# Nanobody design against aminoacyl-tRNA hydrolase

The target is aminoacyl-tRNA hydrolase from the Terrabacteria group, possibly a single domain of it.

Target sequence: MYAYVLVRTDISLAQQIVQVGHACLEAGRWFVWPDTPCNLVVLSVANVSDLQAAIERIQLAEVRIALFYEPDHQLGLTAACTEPISGAFRRLFRRFPLWNTDGASSARGPPHPVFS

Starting nanobody (numbered sequentially along the chain): QVQLVESGGGLVQAGGSLRLSCAASESLSDFFSMGWFRQAPGPEREFVATIFIDTGTTYYRNSVKGRFTISRDNAKNTVYLQMNNMKPEDTAVYYCAALRLLRGVGLPVARYWGQGTQVTVSS

The two are predicted to dock like this:
């Protein structure tokens, strides 16, 4: 079984990690998970427009998807996570690039210290 | 139950224009998206255009970009599709569709469809 996360890459790398976590928590709230570990695949979308279009397409294919709306900094819709799927449904996600750090660096804001 | 009522379909000459309307039975703020699909002879409805209610962001099928414009009037609970420079391949039954959210959460609950309106483009 596989769950697919879509995250916007036009936000900072730190935010991308947090938003993936939030989307997974939403999916965990709403969907039934297998007793065995579910594989998690993280995919990239360029912006909110591409994320919204992806969600629409996934829902049209009858795959349930949980959305996360980030209230902070007026970011809005940042990530989404599918229900666990298998088989032919997984082909829907071949069109999205795997998330990686190569594309995330351009989303950085002005330099200042960030303490956590 | 959400009801969607389309209007504005008909016959138009190639290169002409037509505007479709879709009135929803409840506030547009209850929806994630509203938009238009079409079905020519054949089994599948194809995506045409959608508007995402929270942002006003719009998406179009590539073949209609620059010719079709989706818009909304929140006061009338209505979404419009302005179709310009129409072509014979635009001939189809056009369906309004809306994806409803569970209020206060980010989970789409159900998709609702109108009855469809015929659009015919003569050459």
């Amino acid at each position: 079984m596989y769950a697919y996360v879509l995250v916007r890459t036009d936000i900072s790398l730190a935010q991308q990690i947090v938003q993936v976590g939030h989307a997974c928590l939403e999916a965990g709230r709403w969907f039934v998970w297998p007793d065995t570990p579910c594989n998690l695949v993280v995919l990239s979308v360029a912006n909110v427009s591409d994320l919204q279009a992806a969600i629409e397409r996934i829902q049209l294919a009858e795959v349930r998807i949980a959305l996360f709306y980030e209230p902070d900094h007026q970011l809005g819709l940042t990530a989404a996570c599918t229900e666990p799927i298998s088989g032919a449904f997984r082909r829907l996600f071949r069109r999205f690039p795997l998330w990686n750090t190569d594309g995330a660096s351009s989303a950085r804001g002005p330099p200042h210290p960030v303490f956590s | 139950q959400v009801q969607l009522v389309e209007s504005g379909g008909g016959l138009v000459q190639a290169g002409g224009s037509l505007r479709l309307s879709c009135a929803a039975s409840e506030s547009l703020s209850d929806f994630f998206s509203m938009g238009w699909f079409r079905q020519a002879p054949g089994p599948e409805r194809e995506f045409v255009a959608t508007i995402f209610i929270d942002t006003g962001t719009t998406y179009y099928r590539n073949s209609v970009k620059g010719r079709f414009t989706i818009s909304r009037d929140n006061a009338k609970n209505t979404v419009y599709l302005q179709m310009n420079n129409m072509k014979p391949e635009d001939t189809a039954v056009y369906y309004c569709a809306a994806l409803r959210l569970l209020r206060g959460v980010g989970l789409p609950v159900a998709r609702y469809w109108g009855q469809g309106t015929q659009v015919t483009v003569s050459s």

All structures and binding effects described here are computed, not measured.

## CDR2 and CDR3 contacts

Round 1. When F52P+R111E is introduced into the starting design, the initial baseline, predicted binding is greatly weakened. In the baseline, the binder's Phe52 (CDR2) rests on the target's helical Gln52 and Glu56. The binder's Arg111 (CDR3) forms a salt bridge with Glu56, hydrogen-bonds to Gln59 and lies against Leu60. The variant has no reliable pose, but proline removes the ring and glutamate would face a like charge, so either could be responsible.

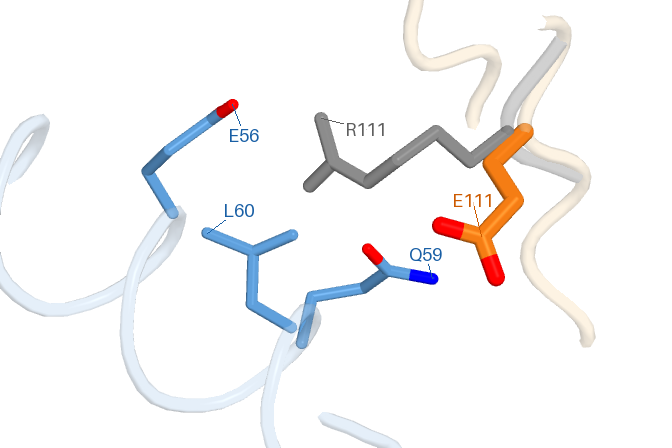
R111E overlaid on the earlier pose near target Glu56, Gln59 and Leu60, with the old side chain gray, the new one orange and target residues blue. Here and below, any dashes link polar atoms that lie close in one sampled model; only those that persist from model to model count as bonds in the text.

Round 2. With G106L+P108S, both in CDR3, predicted binding stays about level with the baseline. Gly106 only grazes the target's strand residues Ala66, Leu67 and Tyr69, whereas leucine leans on the target's Trp30. Serine turns Pro108's faint contact with the target's Ile65 into a hydrogen bond to its backbone. These new contacts bring no clear net gain, and the pair is not kept.

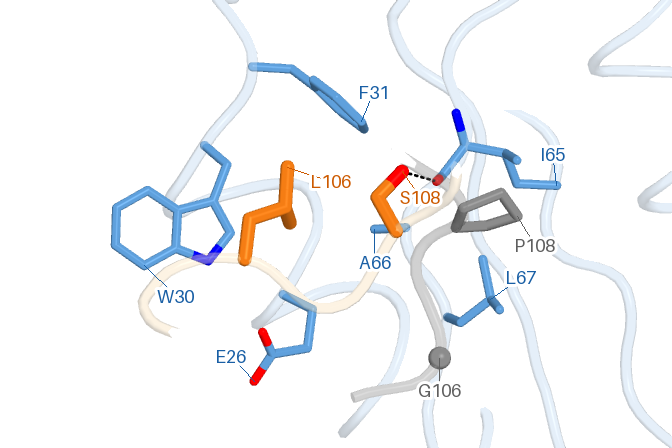
G106L+P108S near target Trp30 and Ile65, with the old binder overlaid on the new pose.

Round 3. F52Y+L107H makes the predicted affinity fall sharply. Tyrosine adds a hydroxyl to the ring lying on the target's Gln52 and Glu56, and histidine replaces the CDR3 leucine that sits against the target's Trp30. No dependable pose emerges. Extra polarity at either packing contact may be costly.

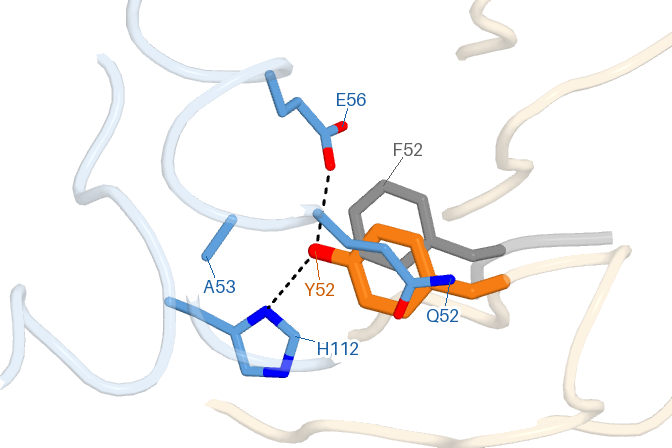
F52Y beside target Gln52, Ala53 and Glu56.

Round 4. The set S33Y+L107Q+R111S is predicted to underperform the baseline by a wide margin. The binder's Ser33 (CDR1) and Arg111 both bond to the target's Glu56, so swapping in a bulky tyrosine and a short serine probably strips that carboxylate of both partners. Leu107's nonpolar contact with Trp30 is altered too, and the model cannot place the variant with confidence.

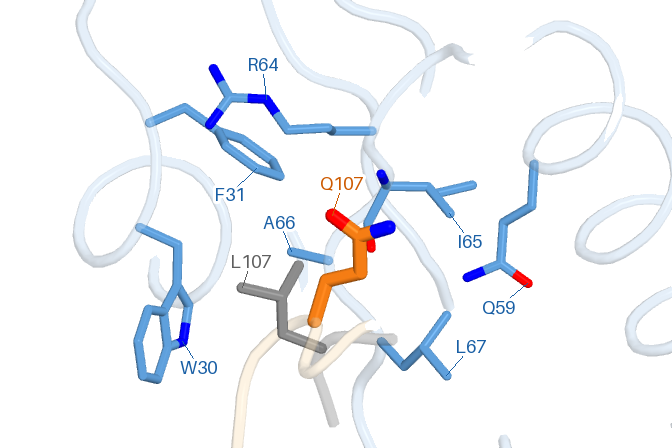
L107Q near target Trp30, Phe31 and Ile65 to Leu67.

Round 5. When V105G+L107S is introduced, predicted binding is essentially unchanged. The binder's Val105 has no consistent contact, and glycine merely brushes the target's Tyr69. Ser107 still touches Trp30, while the binder's Val109 gains packing on the target's Leu67. Position 107 therefore seems not to need a large hydrophobe, which casts suspicion on the other mutations in rounds 3 and 4. The baseline stands.

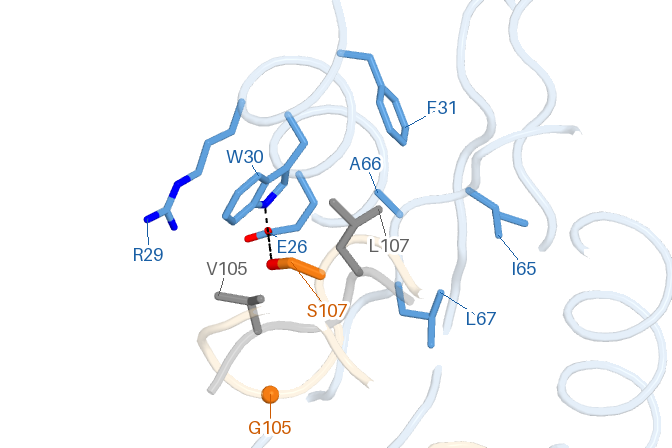
V105G+L107S near target Glu26, Trp30 and Leu67.

Round 6. For D54E+L102T, predicted binding remains much the same. The binder's Asp54 (CDR2) hydrogen-bonds to the target's Gln52, while the longer glutamate only skims Gln52, Tyr69, Gly76 and Leu77. Position 102 in CDR3 makes no stable contact as either leucine or threonine. The Asp54 bond appears dispensable, but neither mutation is adopted.

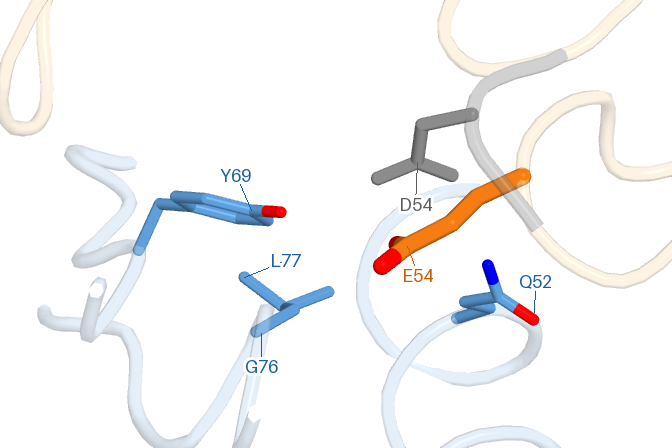
D54E near target Gln52, Tyr69, Gly76 and Leu77.

Round 7. With L107S+P108V, predicted affinity rises. Position 107 trades packing on the target's Trp30 for a backbone-to-backbone hydrogen bond with Leu67. Valine takes over Trp30 and also contacts Ala66, where proline only grazed Ile65. The binder's Arg111 adds packing on Gln59.

A plausible reading is that removing the rigid proline lets CDR3 align with the target's strand while valine keeps the tryptophan covered. L107S gave no net gain alongside V105G, but neither mutation is tested alone here. Both enter the baseline.

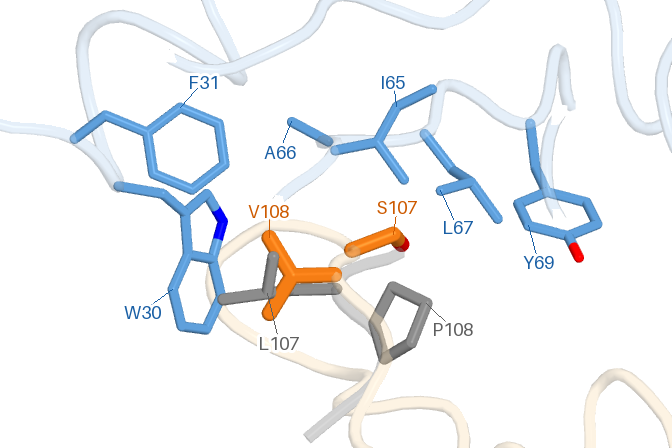
L107S+P108V against target Trp30, Ala66 and Leu67.

## The target's Gln52 to Leu60 helix and neighboring strand

Round 8. S33P+L99K+R111H ranks far below the new baseline in predicted binding, with no trustworthy pose. Proline has no hydroxyl to offer the target's Glu56, and histidine is shorter than arginine and mostly neutral, making it a poor salt-bridge partner. Lysine adds a charge where the binder's Leu99 (CDR3) lies against the target's Gln59. All three could contribute.

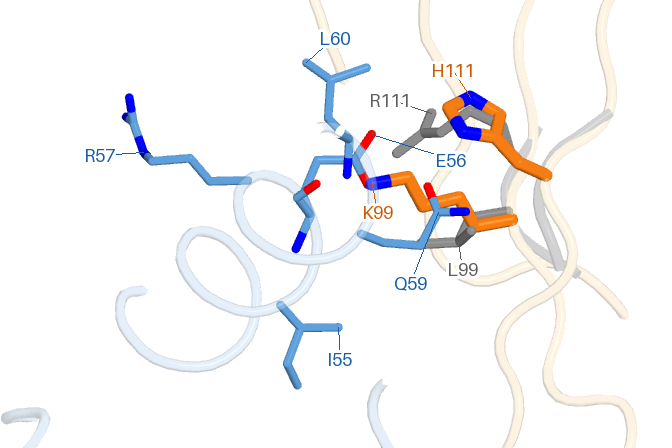
L99K+R111H overlaid on the earlier pose near target Glu56, Gln59 and Leu60.

Round 9. When F32W+L102R is introduced, predicted binding drops steeply and no convincing pose remains. The binder's Phe32 (CDR1) nestles among the target's Gln52, Ile55, Leu67 and Leu77, bridging helix and strands. Leu102 has no steady contact, so an indole too large for this site is the likelier cause, although the added charge cannot be excluded.

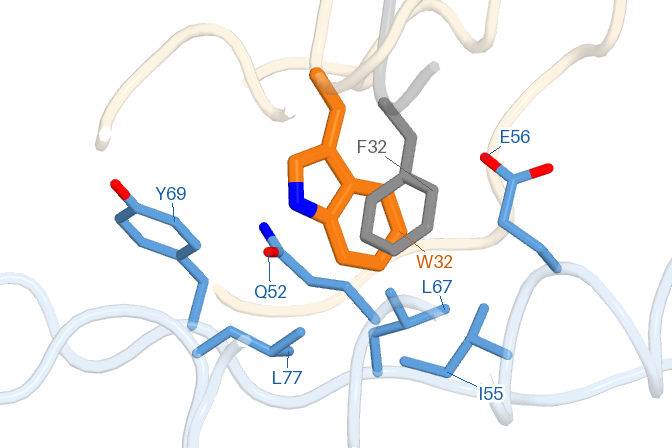
F32W among target Gln52, Ile55, Leu67 and Leu77.

Round 10. For F32T+D54Y+L101Y, predicted binding deteriorates badly. Threonine is probably too small and polar to fill Phe32's largely hydrophobic site. Tyrosines also replace the binder's Asp54, now only lightly touching the target's Gln52 and Tyr69, and Leu101 (CDR3), which rests on Tyr69. Without a reliable pose, their added bulk cannot be judged separately.

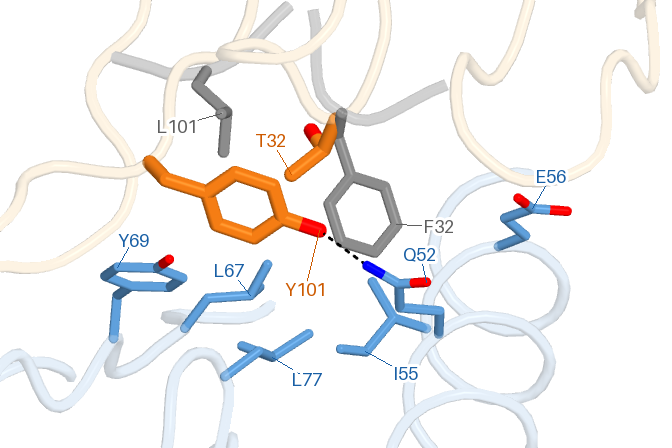
F32T+L101Y near target Ile55, Leu67, Tyr69 and Leu77.

Round 11. F52M+V109T+R111G sends the predicted affinity far down and leaves the pose uncertain. Flexible methionine replaces the flat ring on the target's Gln52, Ala53 and Glu56. Threonine puts a hydroxyl where the binder's Val109 meets the target's Leu67. Glycine deletes the Arg111 side chain and its salt bridge, a loss shared with several earlier setbacks.

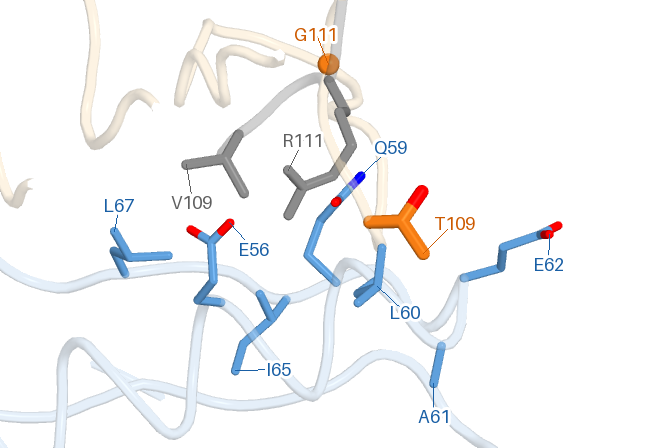
V109T+R111G overlaid on the earlier pose near target Glu56, Gln59, Leu60 and Leu67.

Round 12. The pair F32Q+V109Y is predicted to trail the baseline heavily, again without a settled pose. Both original residues pack against the target's Leu67. Glutamine brings a polar amide to that nonpolar surface, and tyrosine may crowd a space that suits valine.

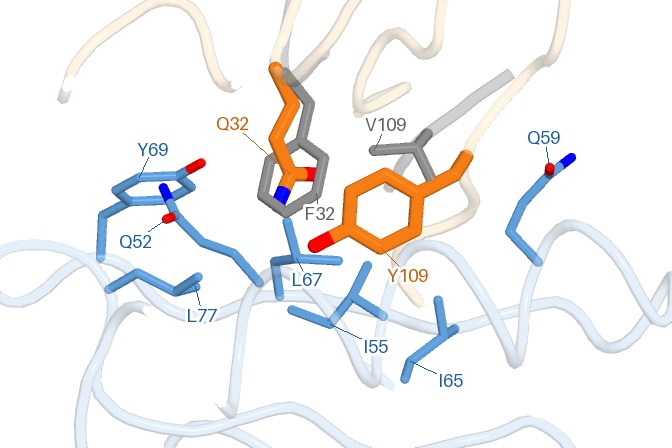
F32Q+V109Y overlaid on the earlier pose near target Ile55, Leu67 and Leu77.

## Loop edges and the target's Gln52 and Glu56

Round 13. When Y59N+R100A+V105R is introduced, predicted binding improves. The binder's Tyr59 (CDR2), which began against the target's Ser49 and Ala53, by now only grazes the target's Arg57, and asparagine just brushes Ala53. Position 100 in CDR3 has no stable contact before or after. Val105 lightly touches the target's Trp30, whereas arginine finds no steady partner, and the binder's Phe52 loses its packing on Ala53. The contacts do not explain the gain. All three mutations join the baseline.

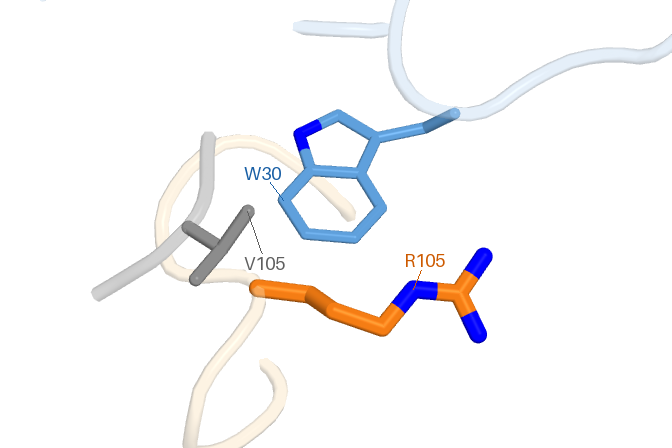
V105R near target Trp30, with the old binder overlaid on the new pose.

Round 14. For T57N+R111E, predicted binding worsens greatly, and no credible pose is found. The binder's Thr57 (CDR2) has only glancing contact with the target's Ser49 and Gln52, so it has little to lose. Reversing the charge at 111 would turn the attraction to Glu56 into repulsion and is the more probable cause.

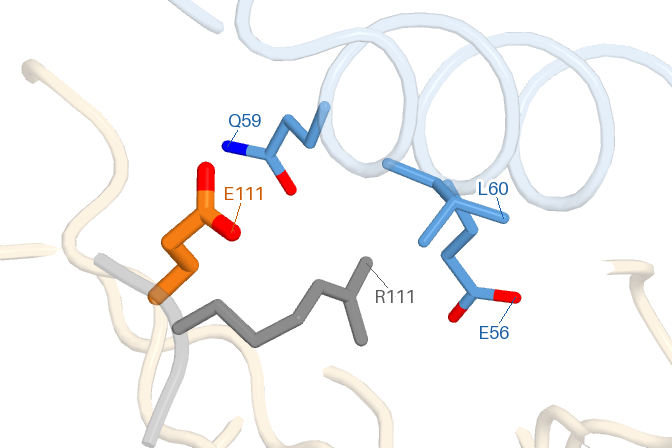
R111E facing target Glu56, Gln59 and Leu60.

Round 15. With T57N+R103G, predicted affinity increases. The asparagine amide hydrogen-bonds to the target's Gln52, which threonine only skimmed. The binder's Arg103 (CDR3) has no consistent contact, and glycine lightly touches Trp30. Elsewhere, the binder's Leu101 regains packing on Tyr69, and Arg105 forms a salt bridge with the target's Glu26, though close to the like-charged Arg29.

Glycine may let the loop settle differently, so the gain could come from either mutation. Both are carried forward. Since T57N is tolerated here, R111E looks all the more responsible for round 14.

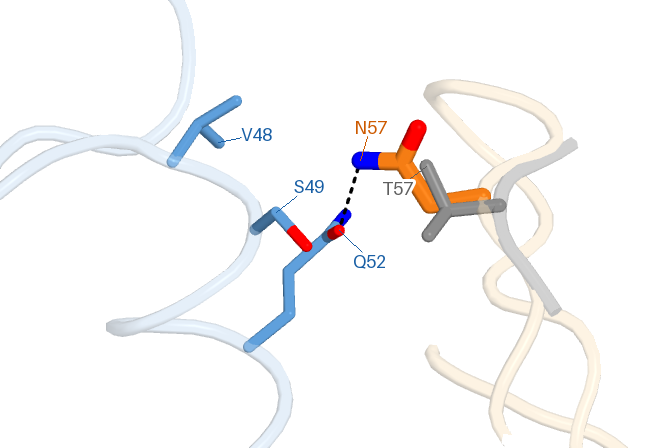
T57N beside target Val48, Ser49 and Gln52.

Round 16. F32S+L99N+R111N falls far short of the updated baseline in predicted binding, and its placement is unreliable. Small polar residues replace the ring among the target's Ile55, Leu67 and Leu77, the leucine on Gln59 and the arginine paired with Glu56. Packing and charge pairing are probably lost together.

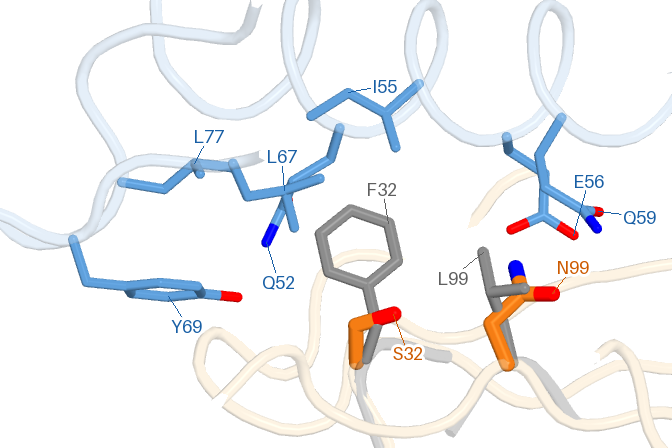
F32S+L99N overlaid on the earlier pose near target Ile55, Gln59, Leu67 and Leu77.

Round 17. When F52W+R105Y+R111F is introduced, predicted binding is much weaker, with no well-defined pose. Aromatic rings cannot replace the salt bridges from the binder's Arg105 to Glu26 and Arg111 to Glu56, even if phenylalanine could cover Leu60. Tryptophan may also be too bulky for Phe52's place on the helix.

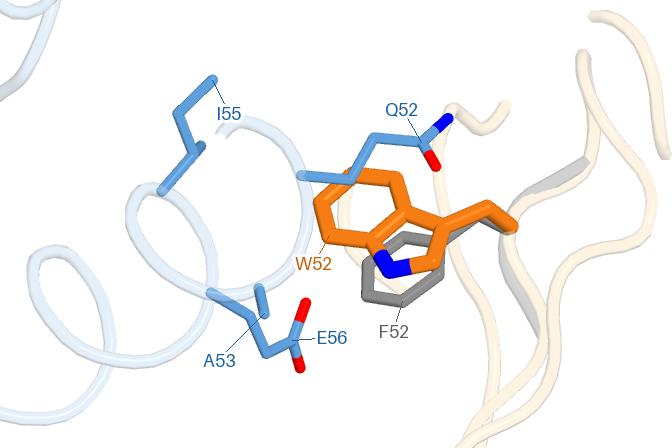
F52W overlaid on the earlier pose near target Gln52, Ala53, Ile55 and Glu56.

## The whole interface

The best design is the round 15 baseline, which carries T57N+Y59N+R100A+R103G+V105R+L107S+P108V. It is predicted to bind far better than the starting nanobody, and its interface is modelled with confidence.

Final sequence: QVQLVESGGGLVQAGGSLRLSCAASESLSDFFSMGWFRQAPGPEREFVATIFIDTGNTNYRNSVKGRFTISRDNAKNTVYLQMNNMKPEDTAVYYCAALALLGGRGSVVARYWGQGTQVTVSS

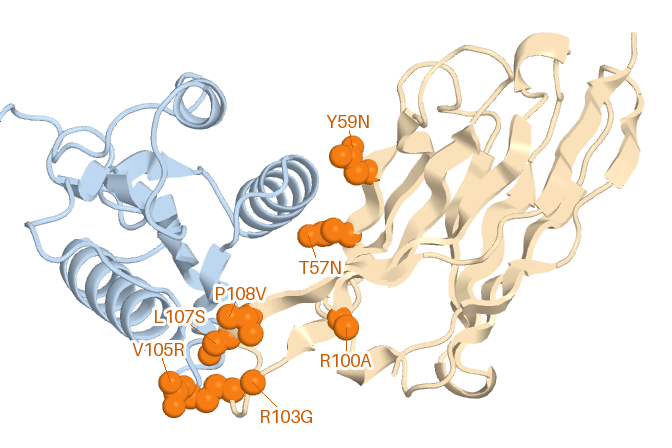
The final complex, with the target pale blue, the binder pale orange and side chains that differ from the start as orange spheres.

## What the target wants

The predictions favor keeping a core of binder residues against the target's Gln52 to Leu60 helix. Arg111 has the strongest support: its long, positive side chain pairs with Glu56 and engages Gln59 and Leu60. Phe32 fills the hydrophobic site formed by Ile55, Leu67 and Leu77, and Phe52 lays a flat ring over Gln52 and Glu56. Every variant altering one of these three fares far worse, though always with other mutations present. Ser33 adds a hydrogen bond to Glu56, while Leu99 and the framework's Phe37 supply nonpolar contact with Gln59 and Leu60, respectively. Their individual importance is less certain.

Around that core, the predictions favor a CDR3 that follows the target's strand. The binder's Ser107 bonds backbone to backbone with Leu67 and, in the final model, also hydrogen-bonds to Glu26. Compact hydrophobes suit the nearby surface, with Val108 on Trp30 and Phe31, Val109 on Leu67 and Leu101 on Tyr69. At the edges, the binder's polar Thr55 and Asn57 bond to Gln52, and Arg105 reaches Glu26 despite the nearby Arg29.

The changes to avoid, on these predictions, are removing or reversing the charge at binder position 111, and putting smaller, larger or more polar residues in place of Phe32 or Phe52. The gains come from remodelling the middle of CDR3 and the edge of CDR2 while that core stays intact.